A tyrosine on a helix of 5-carboxymethyl-2-hydroxymuconate Delta-isomerase, from Phyllobacteriaceae, is the landmark of the site addressed by this 92-residue minibinder. All structures and binding outcomes here are predictions, with no experimental measurements behind them.

Target sequence: MPHITIEYSAGSSRRIDIDALARAVHSAAQSSGHFAPNVVRTFAQEANFSCVADEADDNCFVQIIMRMAPGRTREVRKEISQLVFAAAAYAVAKELERGRLGLRIDITESDPELSVSRNTLPL

Starting binder: SEYERELAEAEAAKRAAEARLERTKRHFGIGIDLLERLLQRAAGSMDEEEFRREEEELASMRAANKRMVKRVKRLIPERHEARLRRIRRKHQ

Computed backbone of the complex, before any changes:
Amino acid sequence: MPHITIEYSAGSSRRIDIDALARAVHSAAQSSGHFAPNVVRTFAQEANFSCVADEADDNCFVQIIMRMAPGRTREVRKEISQLVFAAAAYAVAKELERGRLGLRIDITESDPELSVSRNTLPL
Amino acid sequence: SEYERELAEAEAAKRAAEARLERTKRHFGIGIDLLERLLQRAAGSMDEEEFRREEEELASMRAANKRMVKRVKRLIPERHEARLRRIRRKHQ
């Protein structure tokens, strides 16, 4: 059920391997042990336009928004955010070391009464 | 047979899960080590209270890694056995 959206600033893909980042984030969530197998969905998208901090040309920002069903404790949600964040940091290590990248994760919870879905993918 | 193929797939899935756990554990550790180096590099320009909070966050992340490894090591065999029971029931 968790949906992960990775949003990154315009031009970031020139310096960041977005495929590797998305796979690392997806794998960390799946391997956390807090979700049923094969329920994680991960999307990465580039901003069409962005302003990052002082707008220096090679500034990059990556934000990760992870939406999940309610019911997990605050402590469990914090643990999930930490696991996914560390995996993302590993995947973007070069740009973090260069000092040209901001990285952030936030957890949100969906309202199941306002959600409608049908999944025909094999489990 | 289809039964034998499904059993082989279950065993392969279990081994794949074990390999993923080891990679995730390693990558998580490398990521935390990186974050620690960045924090130490910034220490001289940080407020002391902020630095302490970030140190506590990193310690918490290391504890989270250990808990994840322990939890998943228990889950892998449990999920494998559940899968085997479904396969055996399907083919009786």
């Amino acid at each position: 059920m968790p949906h992960i959206t990775i949003e990154y600033s315009a031009g970031s893909s020139r310096r960041i391997d977005i495929d590797a980042l998305a796979r690392a984030v997806h794998s960390a969530a799946q391997s956390s042990g807090h979700f049923a197998p094969n329920v994680v969905r991960t999307f990465a998208q580039e901003a069409n336009f962005s302003c990052v901090a002082d707008e220096a040309d090679d500034n990059c920002f990556v934000q990760i928004i992870m939406r999940m069903a309610p019911g997990r404790t605050r402590e469990v949600r914090k643990e999930i955010s930490q696991l996914v964040f560390a995996a993302a940091a590993y995947a973007v290590a070069k740009e973090l070391e260069r000092g040209r990248l901001g990285l952030r994760i936030d957890i949100t919870e969906s309202d199941p009464e306002l959600s409608v879905s049908r999944n025909t993918l094999p489990l | 047979s289809e039964y034998e193929r499904e059993l082989a797939e279950a065993e392969a899935a279990k081994r794949a899960a074990e390999a993923r756990l080891e990679r995730t554990k390693r990558h998580f550790g490398i990521g935390i080590d990186l974050l620690e180096r960045l924090l130490q590099r910034a220490a001289g320009s940080m407020d002391e209270e902020e630095f302490r909070r970030e140190e506590e966050e990193l310690a918490s992340m290391r504890a989270a890694n250990k808990r994840m490894v322990k939890r998943v090591k228990r889950l892998i065999p449990e999920r494998h056995e559940a899968r085997l029971r479904r396969i055996r029931r399907k083919h009786q």

Binder helix 1 runs past that tyrosine, target Tyr90, toward target Glu97. Binder helix 2 faces target Lys78 to Leu83 and the loop from Gly33 to Pro37. Each variant is made from, and compared with, the best design so far, called the template.

## Variant 1: L35V

L35V reduces predicted binding. In helix 1, binder Leu35 rests against target Phe85 and Ala89, whereas the shorter valine reaches only Phe85. Binder Leu34 picks up Ala89, but this apparently does not make up for the lost reach. The starting design remains the template.

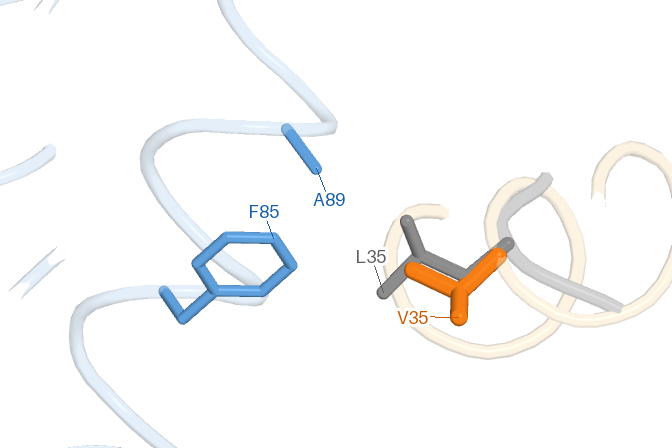
L35V beside target Phe85 and Ala89, with the old side chain in gray, the new one in orange and target residues in blue. These views use one predicted model apiece and draw its polar contacts as dashes; the discussion ignores those that don't recur across predictions.

## Variant 2: I32L+R79D

The predicted effect of I32L+R79D is negative. Binder Leu32 sits more closely against target Ala86, but aspartate at 79 gives up the arginine's hydrogen bond to the target Phe35 backbone and its contact with Pro37. Releasing this loop from helix 2 is a plausible cause, although neither mutation is tested alone. Neither is kept.

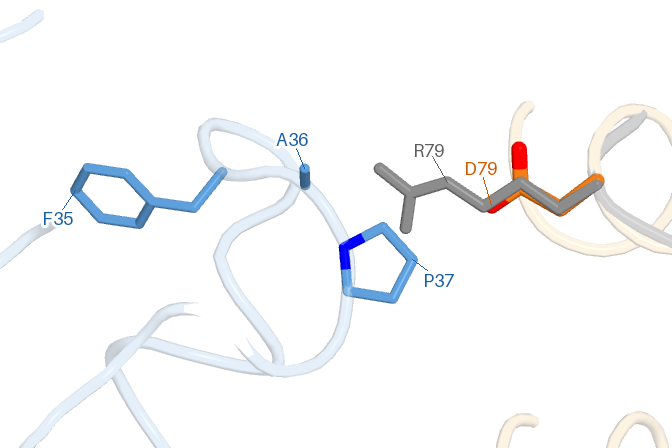
R79D with target Phe35, Ala36 and Pro37.

## Variant 3: L34G+R41L

L34G+R41L is predicted to impair binding severely. In helix 1, binder Leu34 covers target Ala93, Leu96 and Glu97, while binder Arg41 hydrogen-bonds to the Glu97 backbone. Neither replacement holds a lasting contact. Together the mutations probably loosen this end of the interface, and glycine may also destabilize the helix. The template stays as it is.

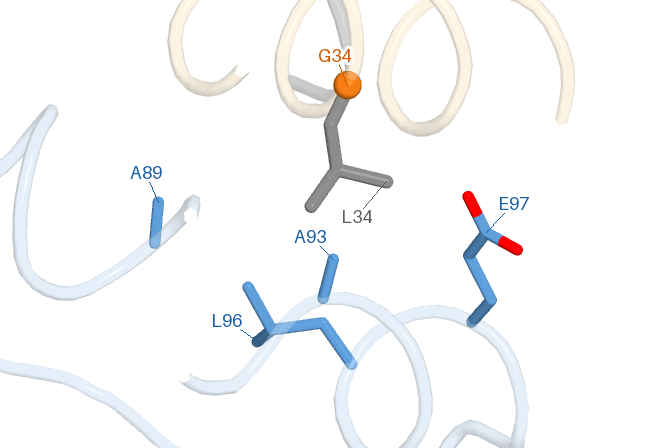
L34G with target Ala89, Ala93, Leu96 and Glu97.

## Variant 4: A64L

A64L underperforms in silico. Binder Ala64, in helix 2, only grazes target Glu79, Gln82 and Leu83, and leucine presses against all of them. The extra contact does not itself explain the result, though a bulky nonpolar group may crowd the polar target residues that neighboring binder side chains engage. Alanine is retained.

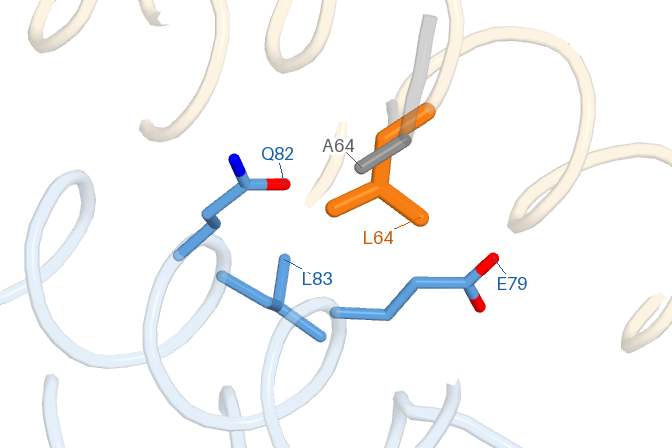
A64L with target Glu79, Gln82 and Leu83.

## Variant 5: V72M

With V72M, predicted binding is improved. Binder Val72, in helix 2, scarcely reaches target Ser31, Ser32 and Gly33, where a helix gives way to a loop. Methionine settles against Ser31 and Gly33, and binder Ala64, Met68 and Arg71 gain contacts nearby. A long, flexible side chain seems suited to covering these small target residues. V72M enters the template.

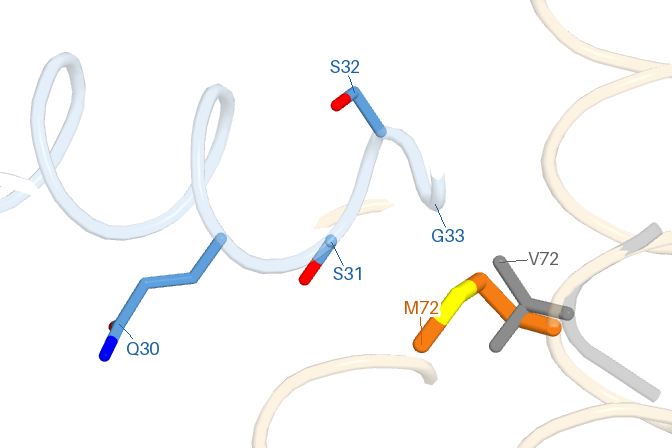
V72M with target Gln30, Ser31, Ser32 and Gly33.

## Variant 6: R20L+R71P

R20L+R71P has a strongly negative predicted effect. Binder position 20 touches target Ser27 with either side chain. Binder Arg71 hydrogen-bonds to target His34 and the Ser32 backbone, lies against Gly33 and forms a salt bridge with Glu79, all of which proline loses. Proline also lacks the backbone NH that a helix relies on, so distortion of helix 2 may be the larger problem. The two mutations are not tested separately, and both are dropped.

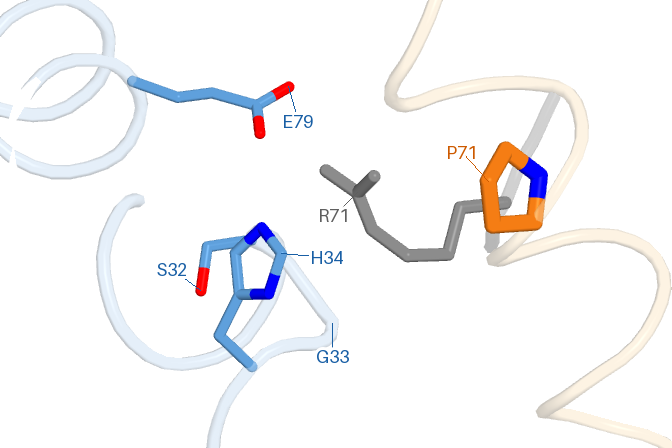
R71P with target Ser32, Gly33, His34 and Glu79.

## Variant 7: L35R+L75Y

Predicted binding is greatly reduced by L35R+L75Y. Binder Tyr75 meets target Gly33 as the leucine does. Binder Arg35, however, loses target Ala89 and only brushes Phe85, and the contacts of binder Phe28 shift. Placing a charge on this hydrophobic patch is the likelier cause, though the tyrosine may contribute. The template keeps both leucines.

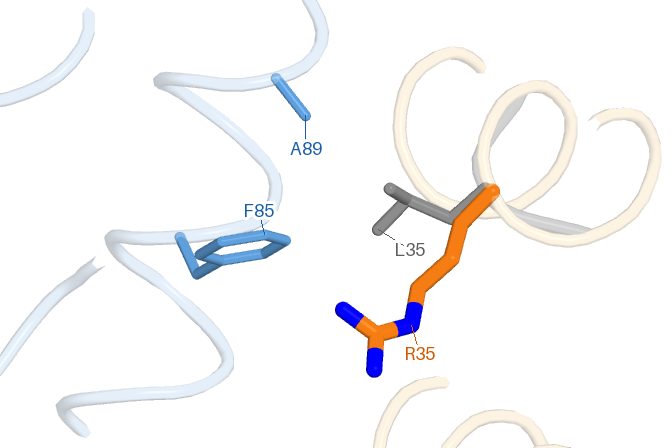
L35R with target Phe85 and Ala89.

## Variant 8: M68N

M68N leaves predicted binding essentially unchanged. Binder Met68, in helix 2, lies against target Ser31, Ser32 and Leu83. Asparagine keeps the latter two and hydrogen-bonds to the Ser31 backbone, while binder Phe28 loses some packing. At this partly polar spot, the new bond may offset the losses. Met68 stays in the template.

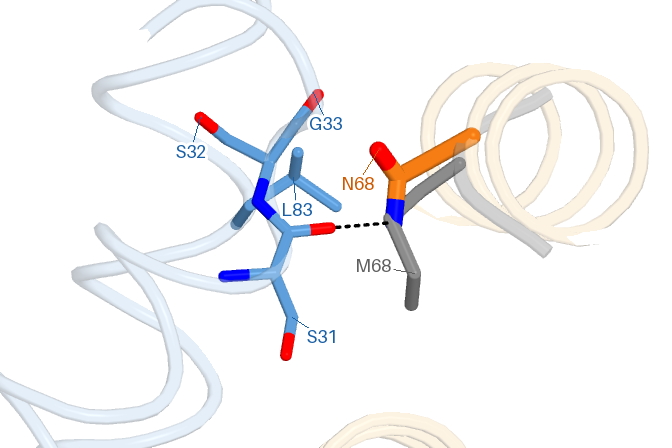
M68N with target Ser31, Ser32, Gly33 and Leu83.

## Variant 9: L38F

L38F is predicted to impair binding. Binder Leu38, in helix 1, sits against target Leu96, but phenylalanine finds no stable contact, and binder Arg41 loses its hydrogen bond to the target Glu97 backbone. The larger, rigid ring probably fits this edge of the site poorly, despite being hydrophobic. The mutation is not carried forward.

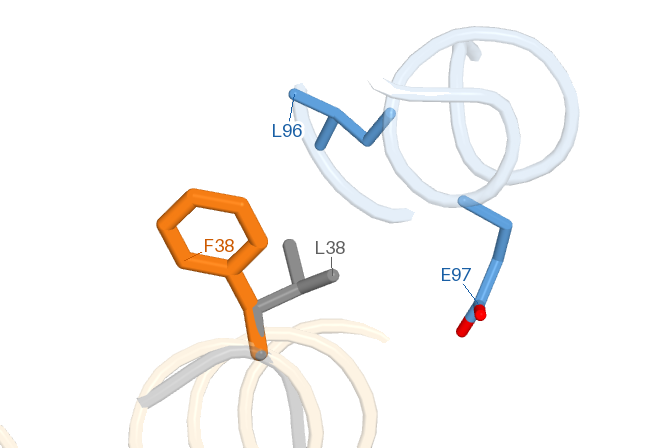
L38F with target Leu96 and Glu97.

## Variant 10: L34V+N65S

L34V+N65S outperforms the template in silico. Unlike glycine, valine at binder position 34 preserves the contacts with target Ala93, Leu96 and Glu97. Binder position 65, in helix 2, only skims target Leu83 before and after. Elsewhere, binder Thr24 loses its hydrogen bond to target Ser31, and binder Ala64 its packing against Leu83. The contacts do not explain the gain, and neither mutation can take sole credit. Both join the template.

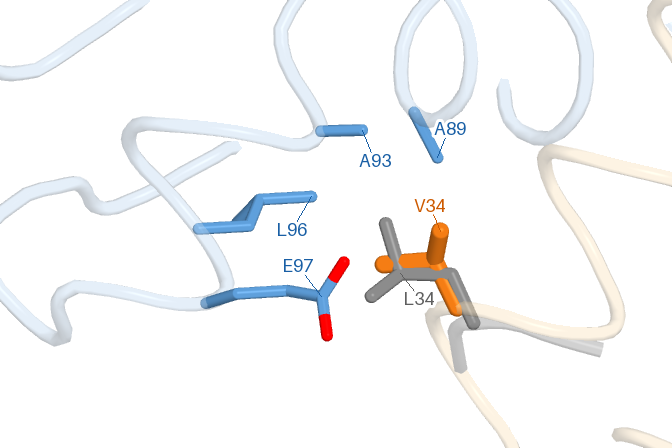
L34V with target Ala89, Ala93, Leu96 and Glu97.

## Variant 11: L35M

The predicted effect of L35M is neutral. Methionine keeps the binder leucine's contacts with target Phe85 and Ala89 and adds Ala86. Taken with the valine and arginine variants, this suggests that the position needs a nonpolar side chain long enough to span Phe85 and Ala89, with little to gain beyond that. Leucine is retained.

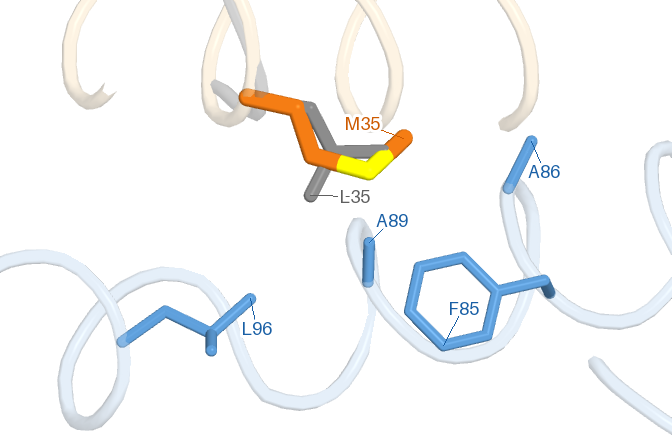
L35M with target Phe85, Ala86, Ala89 and Leu96.

## Variant 12: S60E

S60E performs about as well as the template in silico. Binder Ser60, in helix 2, hydrogen-bonds to target Gln82, and glutamate does the same. The glutamine's amide appears to accept either partner, and the added charge finds no salt bridge on the target. Serine stays.

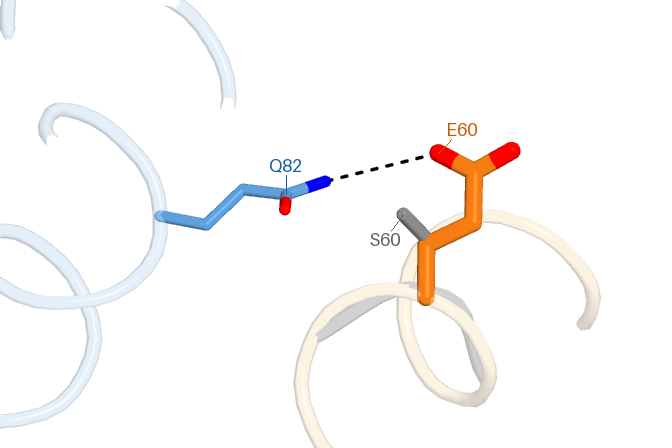
S60E with target Gln82.

## Variant 13: F28I

F28I is predicted to improve binding. Binder Phe28, in helix 1, contacts target Ala28, Leu83 and Ala87. Isoleucine exchanges Ala28 for Ala86, which binder Ile32 releases, and binder Ala64 now meets target Glu79 and Leu83. The smaller side chain may let the binder sit more snugly on this alanine-rich surface. F28I becomes part of the template.

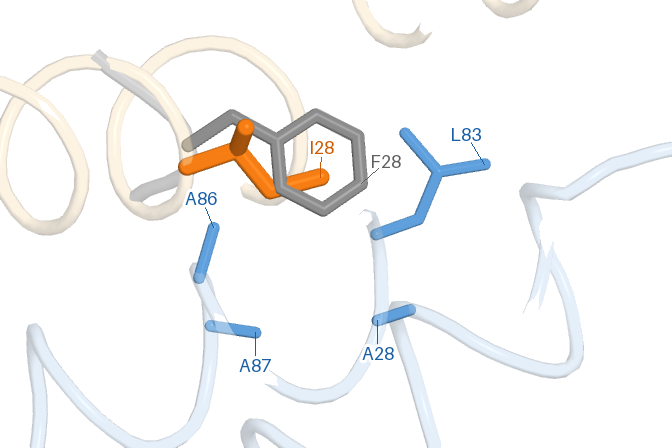
F28I with target Ala28, Leu83, Ala86 and Ala87.

## Variant 14: I28L+G31V

I28L+G31V underperforms by a wide margin in silico. Binder Leu28 keeps target Ala86 and Ala87 but loses Leu83. Binder Gly31 makes only glancing contact with target Ala86, Ala89 and Tyr90, and valine pushes against all of them. Binder Arg20, Thr24 and Val34 also lose contacts, which suggests that the valine wedges helix 1 away from the target, although its effect is not isolated. Neither mutation is kept.

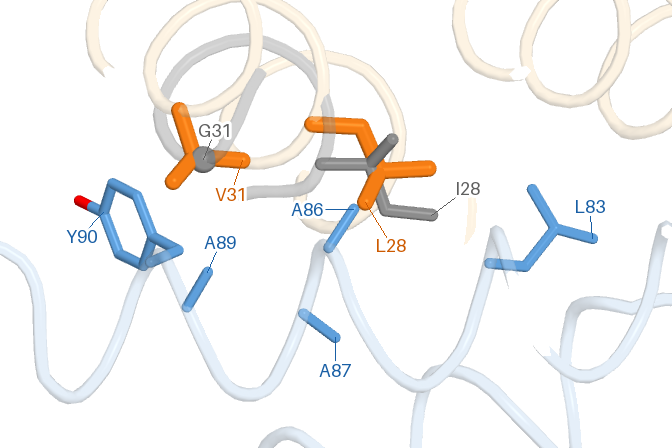
I28L+G31V with target Leu83, Ala86, Ala87, Ala89 and Tyr90.

## Variant 15: I28T+R79Y

Predicted binding is about the same with I28T+R79Y. Binder Thr28 holds target Ala86 and Ala87 without Leu83. Binder Tyr79 loses the hydrogen bond to the target Phe35 backbone but, unlike aspartate, stays against Pro37. New contacts may compensate, including a hydrogen bond from binder Thr24 to the target Ser27 backbone and a salt bridge from binder Arg41 to target Glu97. The template is unaltered.

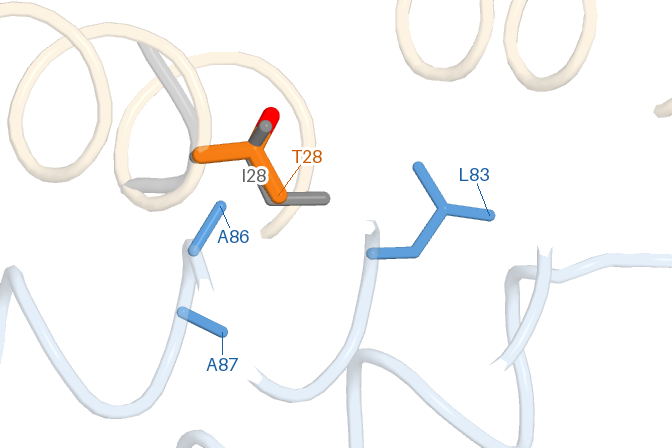
I28T with target Leu83, Ala86 and Ala87.

## Variant 16: R71N

R71N makes no appreciable difference to predicted binding. Asparagine gives up all of the binder arginine's contacts with target Ser32, Gly33, His34 and Glu79, so the contacts alone would suggest a loss. Such polar interactions may earn little once competition with water is counted. The drop with R20L+R71P therefore more likely reflects proline's effect on the helix, or the accompanying mutation. Arg71 is retained.

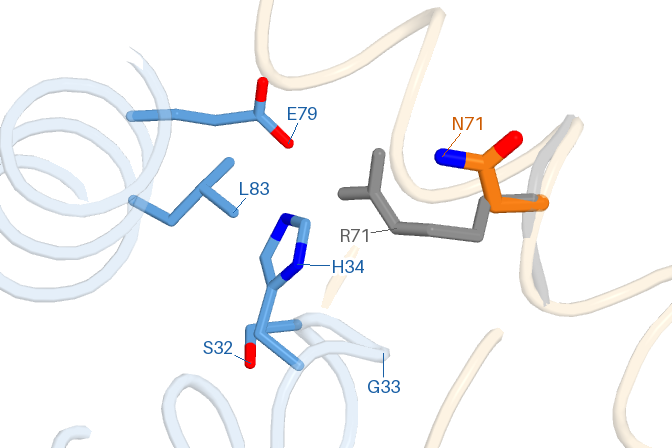
R71N with target Ser32, Gly33, His34, Glu79 and Leu83.

## The best design

The best design carries F28I+L34V+N65S+V72M. It far outperforms the starting binder in silico, and its interface is modelled with confidence.

Final binder: SEYERELAEAEAAKRAAEARLERTKRHIGIGIDVLERLLQRAAGSMDEEEFRREEEELASMRAASKRMVKRMKRLIPERHEARLRRIRRKHQ

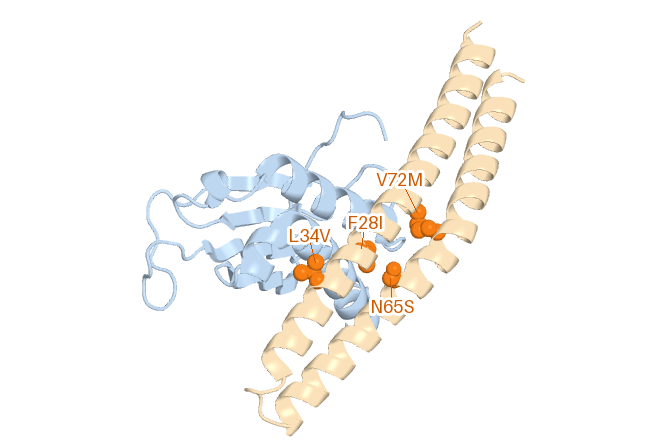
The whole final complex, with the target in pale blue, the binder in pale orange and the side chains that differ from the start as orange spheres.

## What the target wants

Along binder helix 1, the predictions favor aliphatic side chains sized to a target helix rich in alanine. Isoleucine is preferred to phenylalanine at binder position 28, over target Leu83, Ala86 and Ala87. Leucine or methionine suits position 35, spanning target Phe85 and Ala89. Valine at 34, introduced together with serine at 65, and leucine at 38 cover the area around target Leu96. Glycine at 31 appears to allow a close approach beside target Tyr90.

Along binder helix 2, they favor alanine at 64, methionine at 72 against target Ser31 and Gly33, and probably a side chain at 79 that reaches target Pro37. Binder positions 60, 68 and 71 tolerate the polar replacements tried. The modelled salt bridges from binder Arg37, Glu57 and Arg67 to target Glu97, Lys78 and Glu79, respectively, remain in the best design, but no variant tests their importance.

The predictions disfavor valine at binder position 35, phenylalanine at 38 and leucine at 64. On the less direct evidence of paired mutations, they also argue against bulk at 31, glycine at 34, a charge at 35, proline at 71 and aspartate at 79.